Researcher: The target is a DUF86 domain-containing protein from Bacillota, and the binder is an antibody Fv.

Target: MTGKDRIILQKISTYIDDVIQYIDGFSFENFMADKKTISASAFSVSQIGELAKEISRDTQEKHDHIPWKSIRGMRNKIVHDYENIDLAVLWGTITKSLPELARQINAVLYQEIEEINILDDEEATKSER

Starting design: VH: QVQLQESGPGLVKPSETLSLTCTVSGFSDLSKDWHWVRQAPGKGLEWLGVISYEIIMVYNTPFTSRLTISVDTSKNQFSLKLSSVTAADTAVYYCARARNGALAHWGQGTLVTVSS VL: EIVLTQSPDFQSVTPKEKVTITCRASQSVRTDLHWYQQKPDQSPKLLIKHASTLQSGIPSRFSGSGSGTDFTLTINSLEAEDAATYYCQQTYSSNDTFGQGTKLEIK

How does the antibody sit?

Modeller: Every structure and effect here is computed, not measured. H: and L: mark the heavy and light chains, unprefixed residues are the target's, and numbering runs sequentially along each chain.

The site is mostly helical. In CDR-H2, H:Y53 lies against P67, S97, E100, L101 and Q104, while H:D33 and H:S52 hydrogen-bond to S70. CDR-H3 reaches Q60, E61 and D64, and the light chain forms salt bridges with R57, E61 and K69.

Researcher: What's the likely effect of L:S93W/L:D96Y?

Modeller: Likely a loss in binding. Both CDR-L3 residues originally hold K69, L:S93 through a backbone hydrogen bond and L:D96 through a salt bridge. The variant has no reliable pose, so either the lost charge or the added bulk could be responsible.

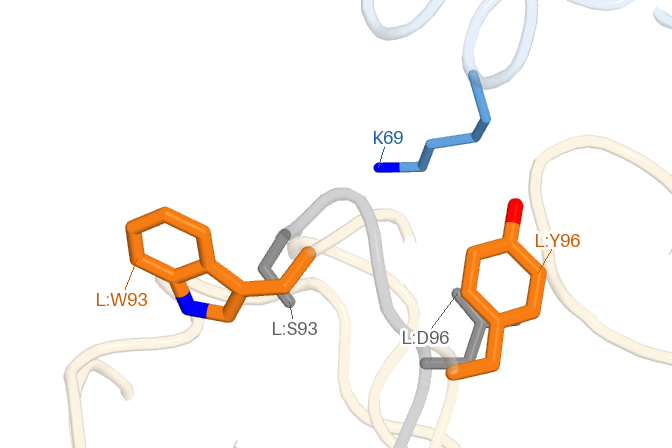
L:S93W/L:D96Y near K69, with old side chains gray, new ones orange and target residues blue. Each close-up shows one of several predicted models, with close polar atoms joined by dashes; the description keeps to bonds found in a majority of the models.

Researcher: Say whether L:S94D raises binding.

Modeller: It does, in the prediction. This CDR-L3 position keeps its backbone hydrogen bond to K69 and adds a hydrogen bond to N76, plausibly because aspartate reaches farther than serine. Although H:S31 loses its bond to Q104, this becomes the best design so far.

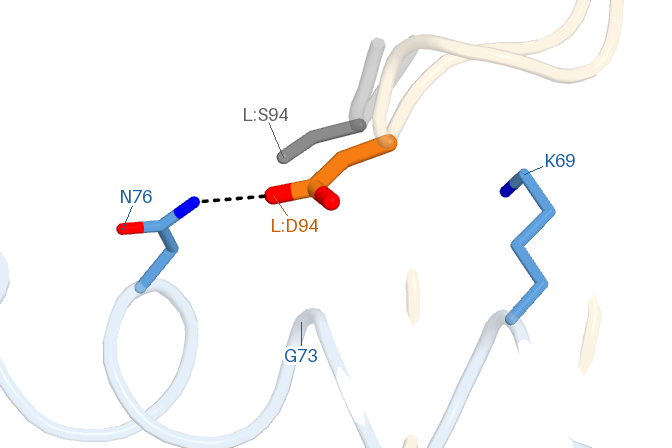
L:S94D with K69, G73 and N76.

Researcher: Could H:N100K give the binder a tighter hold on the target?

Modeller: No, a much looser predicted hold. The CDR-H3 asparagine rests against Q60 and hydrogen-bonds to E61. Lysine might seem suited to that glutamate, but no dependable pose emerges; perhaps it is too long for the space.

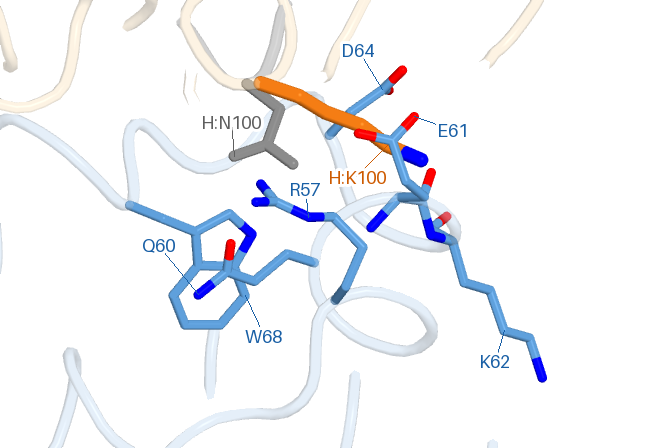
H:N100K laid onto the earlier design's pose, near Q60, E61 and D64.

Researcher: What's H:D33P/L:S93G likely to do to binding?

Modeller: Likely diminish it sharply. H:D33 in CDR-H1 touches P67 and hydrogen-bonds to S70, while L:S93 has its backbone bond to K69. Proline removes the carboxylate and glycine may loosen its loop, but the variant cannot be placed confidently, and their effects are not separable.

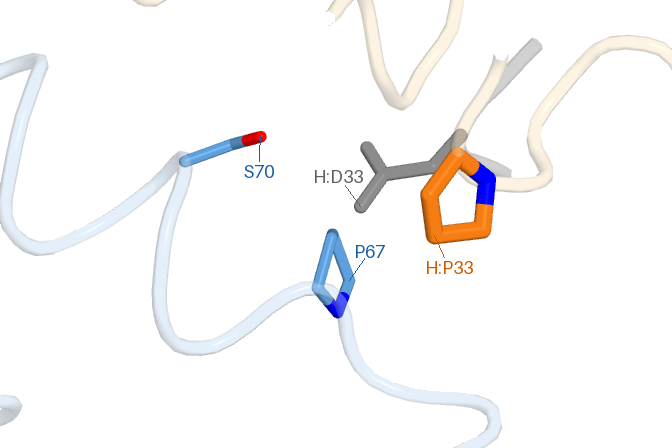
H:D33P beside P67 and S70.

Researcher: Say whether L:K49R/L:D96Q hurts or helps binding.

Modeller: It hurts predicted binding badly. In the best design so far, framework residue L:K49 forms salt bridges with E61 and D64, and L:D96 with K69. The new pose is uncertain. Arginine keeps its position's charge whereas glutamine does not, so the K69 bridge is a suspect, though not an isolated one.

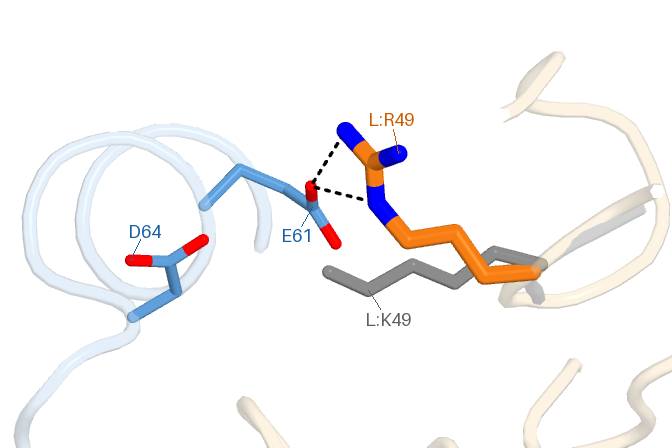
L:K49R with E61 and D64.

Researcher: What's the likely effect of H:Y53N?

Modeller: Likely a large loss in binding. The tyrosine spans P67, S97, E100, L101 and Q104, and hydrogen-bonds to Q104. Asparagine yields no trustworthy pose, presumably because a small polar side chain cannot cover that surface.

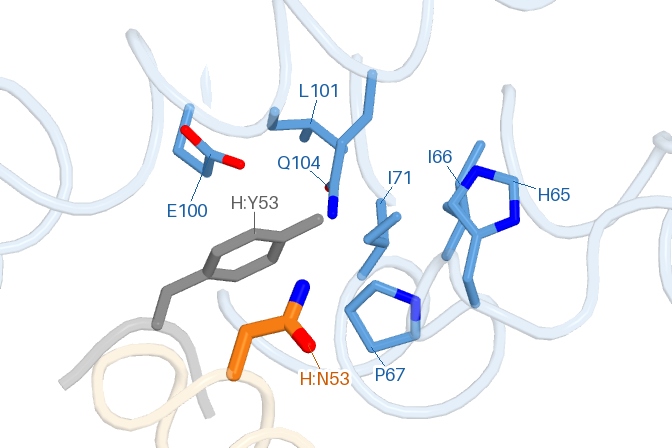
H:Y53N among P67, I71, E100, L101 and Q104.

Researcher: Say whether H:K32G/H:S52F raises binding.

Modeller: It does, as modelled. H:52 trades its hydrogen bond to S70 for packing against S70 and M74, whose nonpolar side chain suits an aromatic ring. H:K32 only grazes H65, and the glycine only grazes H65 and P67. Elsewhere H:Y53 gains I71 and H:I56 gains T93, while L:T91 leaves K69. The ring looks the likelier contributor, but the substitutions come together, and both carry forward.

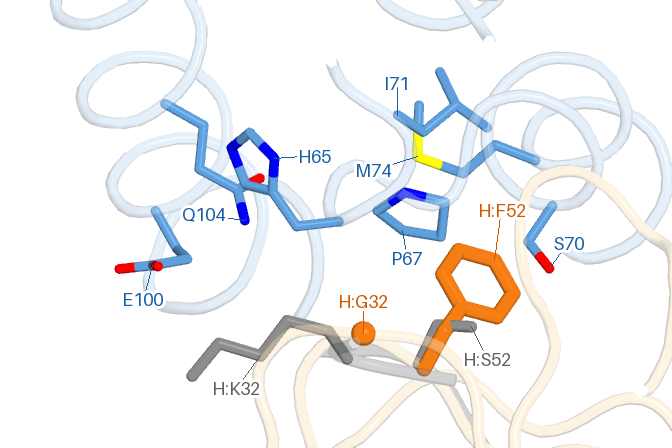
H:K32G/H:S52F with H65, P67, S70, I71 and M74.

Researcher: Could L:H50Q give the binder a tighter hold?

Modeller: No, a looser hold is expected. The CDR-L2 histidine lies against R57 and hydrogen-bonds to both R57 and E61. Glutamine hardly reaches either, suggesting that the ring positions its polar atoms better. A salt bridge gained between L:K49 and D64 does not compensate.

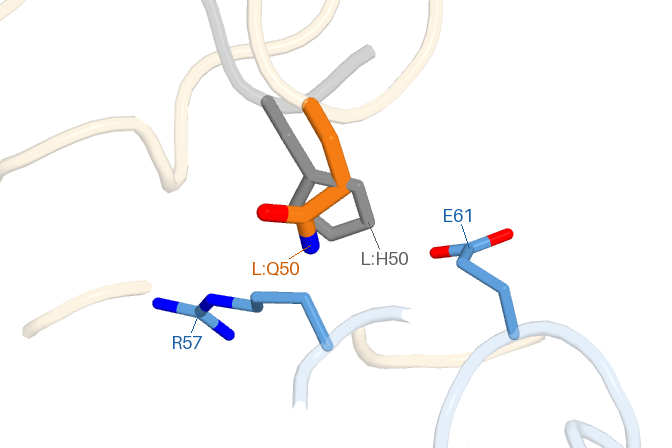
L:H50Q beside R57 and E61.

Researcher: What's H:R97H/L:H50K likely to do to binding?

Modeller: Likely diminish it greatly. H:R97 in CDR-H3 only brushes H65, whereas L:H50 bonds to R57 and E61. Lysine could sacrifice those bonds and repel R57, but without a reliable pose that is inference, and H:R97H may contribute.

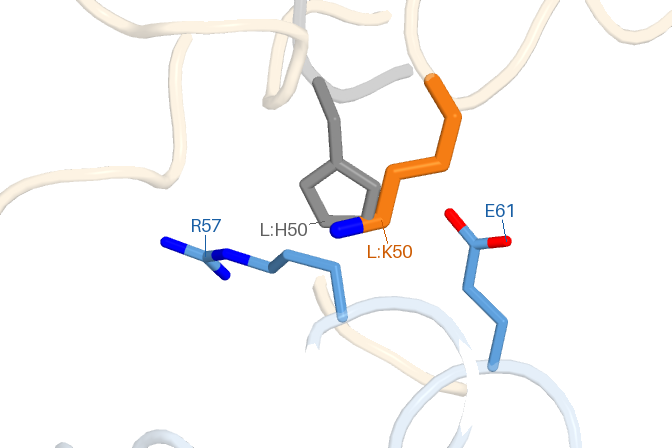
L:H50K with R57 and E61.

Researcher: Say whether H:G32W/H:F52V hurts or helps binding.

Modeller: It hurts a great deal, by prediction. Where glycine skims H65 and P67, tryptophan finds no lasting contact. Valine loses the ring's packing on M74 and scarcely meets S70. H:D33 also leaves P67 and H:Y53 leaves I71, and new contacts such as H:L30 with E100 do not make up the difference.

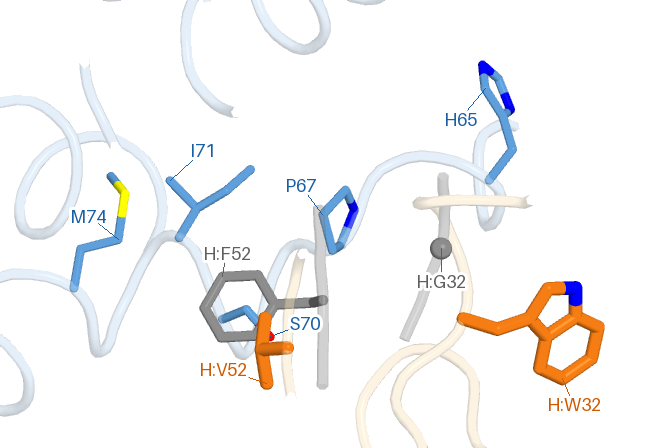
H:G32W/H:F52V near H65, P67, S70 and M74.

Researcher: What's the likely effect of H:F52L alone?

Modeller: Likely a loss in binding. Leucine keeps S70 but touches G73 instead of M74. Its neighbours shift too: H:D33 loses P67, and H:Y53 exchanges E100 for S70. Being hydrophobic seems insufficient here without phenylalanine's reach and flat face.

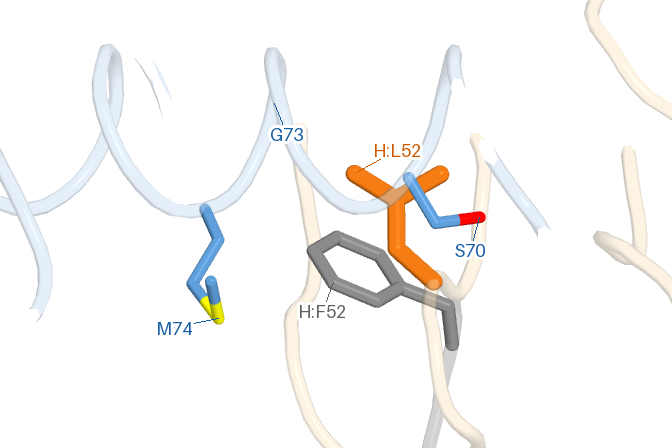
H:F52L with S70, G73 and M74, the old binder laid onto the new pose.

Researcher: Say whether H:F52V/L:T31Q raises binding.

Modeller: It doesn't; it lowers predicted binding steeply. Valine sits against P67 and S70 but misses M74. In CDR-L1, glutamine gives up threonine's hydrogen bond to R57 and finds no stable replacement. H:D33 also loses its bond to S70, so the damage may come from both chains.

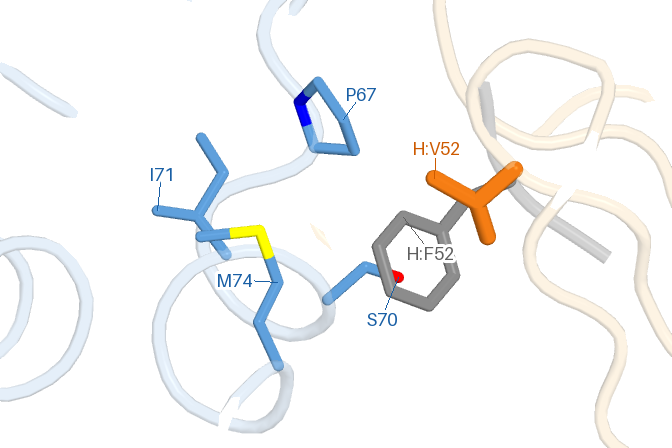
H:F52V with P67, S70, I71 and M74.

Researcher: Could H:Y53L give the binder a tighter hold?

Modeller: Probably not; the prediction leans toward a looser hold. Leucine retains P67 and S97 and adds a backbone hydrogen bond to S97, but loses I71, E100, L101 and Q104. It appears to replace only part of the tyrosine's surface, and the tyrosine stays.

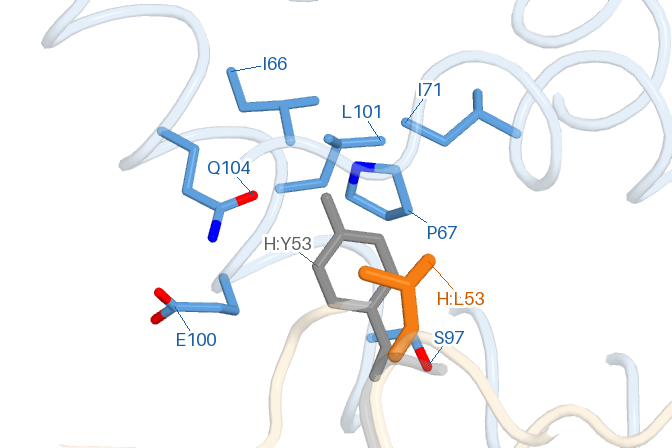
H:Y53L among P67, I71, S97, E100, L101 and Q104.

Researcher: What's H:D33K/H:R97Y likely to do to binding?

Modeller: Likely diminish it severely. A long, positive side chain replaces the short acid that meets P67 and S70, and a bulky ring replaces an arginine that just skims H65. With no credible pose, the contacts cannot say which matters more.

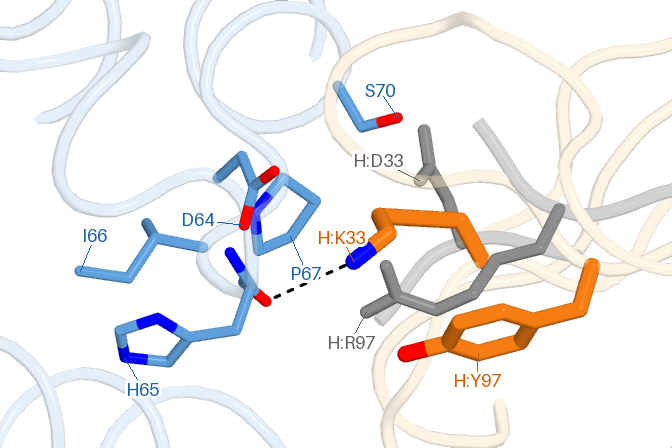
H:D33K/H:R97Y near D64, H65, P67 and S70.

Researcher: Say whether H:V58N/L:Y92E hurts or helps binding.

Modeller: It helps predicted binding. L:92 in CDR-L3 keeps its backbone hydrogen bond to R72, and glutamate adds a salt bridge to that arginine. In CDR-H2, H:V58 has no consistent contact, while asparagine rests against K77, as H:I56 now does. The positive L:R30 ends up near R72, a possible cost. Either substitution could supply the gain, and both join the best design so far.

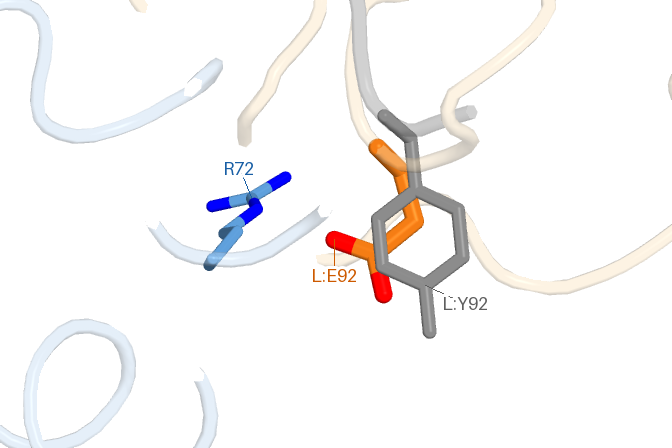
L:Y92E beside R72.

Researcher: What's the likely effect of H:N100K on this new background?

Modeller: Likely a large loss again. Here the asparagine nestles against Q60 and D64, hydrogen-bonding to E61 and the backbone of Q60. Lysine leaves the pose unresolved, which is consistent with a site that suits a compact amide.

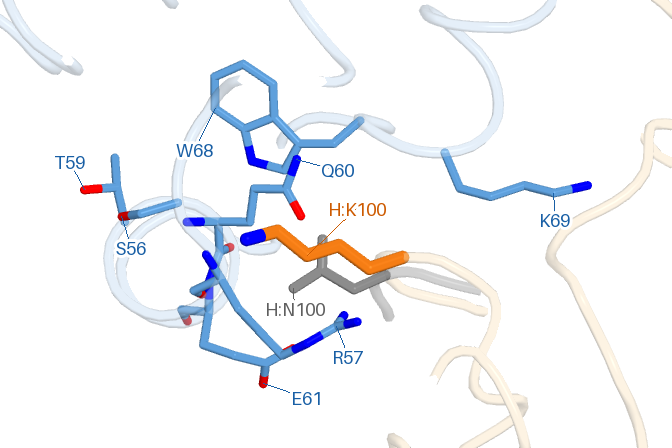
H:N100K laid onto the earlier design's pose, near R57, Q60, E61 and W68.

Researcher: Say whether H:E54Q/H:N100K raises binding.

Modeller: It doesn't; computed binding falls sharply. H:E54 in CDR-H2 has no steady partner on the target, while H:N100 engages Q60, E61 and D64. The pose is again unreliable. H:N100K is very costly alone, so H:E54Q offers no rescue, though its own effect is unknown.

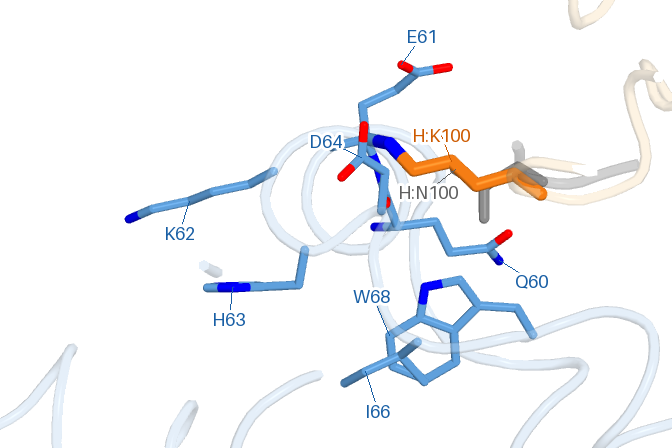
H:N100K with Q60, E61, D64 and W68.

Researcher: Which design is best overall?

Modeller: The one carrying H:K32G/H:S52F/H:V58N/L:Y92E/L:S94D. It is predicted to bind far better than the start, with a confidently modelled interface.

Its sequence: VH: QVQLQESGPGLVKPSETLSLTCTVSGFSDLSGDWHWVRQAPGKGLEWLGVIFYEIIMNYNTPFTSRLTISVDTSKNQFSLKLSSVTAADTAVYYCARARNGALAHWGQGTLVTVSS VL: EIVLTQSPDFQSVTPKEKVTITCRASQSVRTDLHWYQQKPDQSPKLLIKHASTLQSGIPSRFSGSGSGTDFTLTINSLEAEDAATYYCQQTESDNDTFGQGTKLEIK

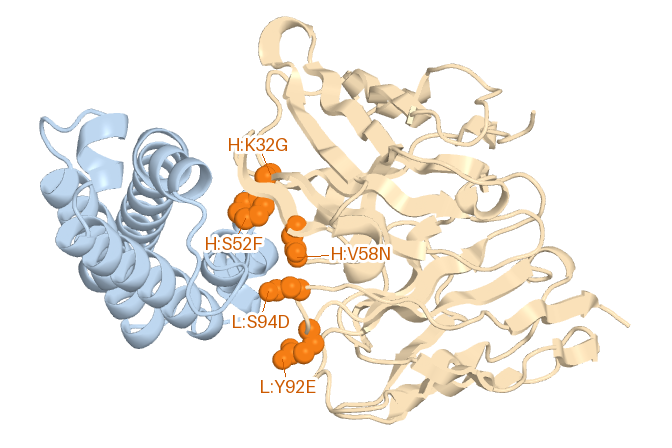
The whole final complex, target pale blue and binder pale orange, with side chains that differ from the start as orange spheres.

Researcher: What does this target want from a binder?

Modeller: The predictions favor aromatic rings in CDR-H2: phenylalanine at H:52 reaching M74, and tyrosine at H:53 spanning P67, I71 and the helix from S97 to Q104. Around them they favor compact hydrogen-bonding residues, with H:D33 at S70, H:N100 at Q60 and E61, L:H50 at R57 and L:D94 at N76.

The best design also matches the target's charges. L:D32, L:E92 and L:D96 face the basic R57, R72 and K69, while L:K49 and H:R99 meet E61 and D64, although no single substitution isolates those bridges.

The predictions argue against lysine at H:100, smaller side chains at H:52 or H:53, and replacing L:H50. Removing the acids at H:33 or L:96 also looks risky, though that evidence comes only from paired substitutions.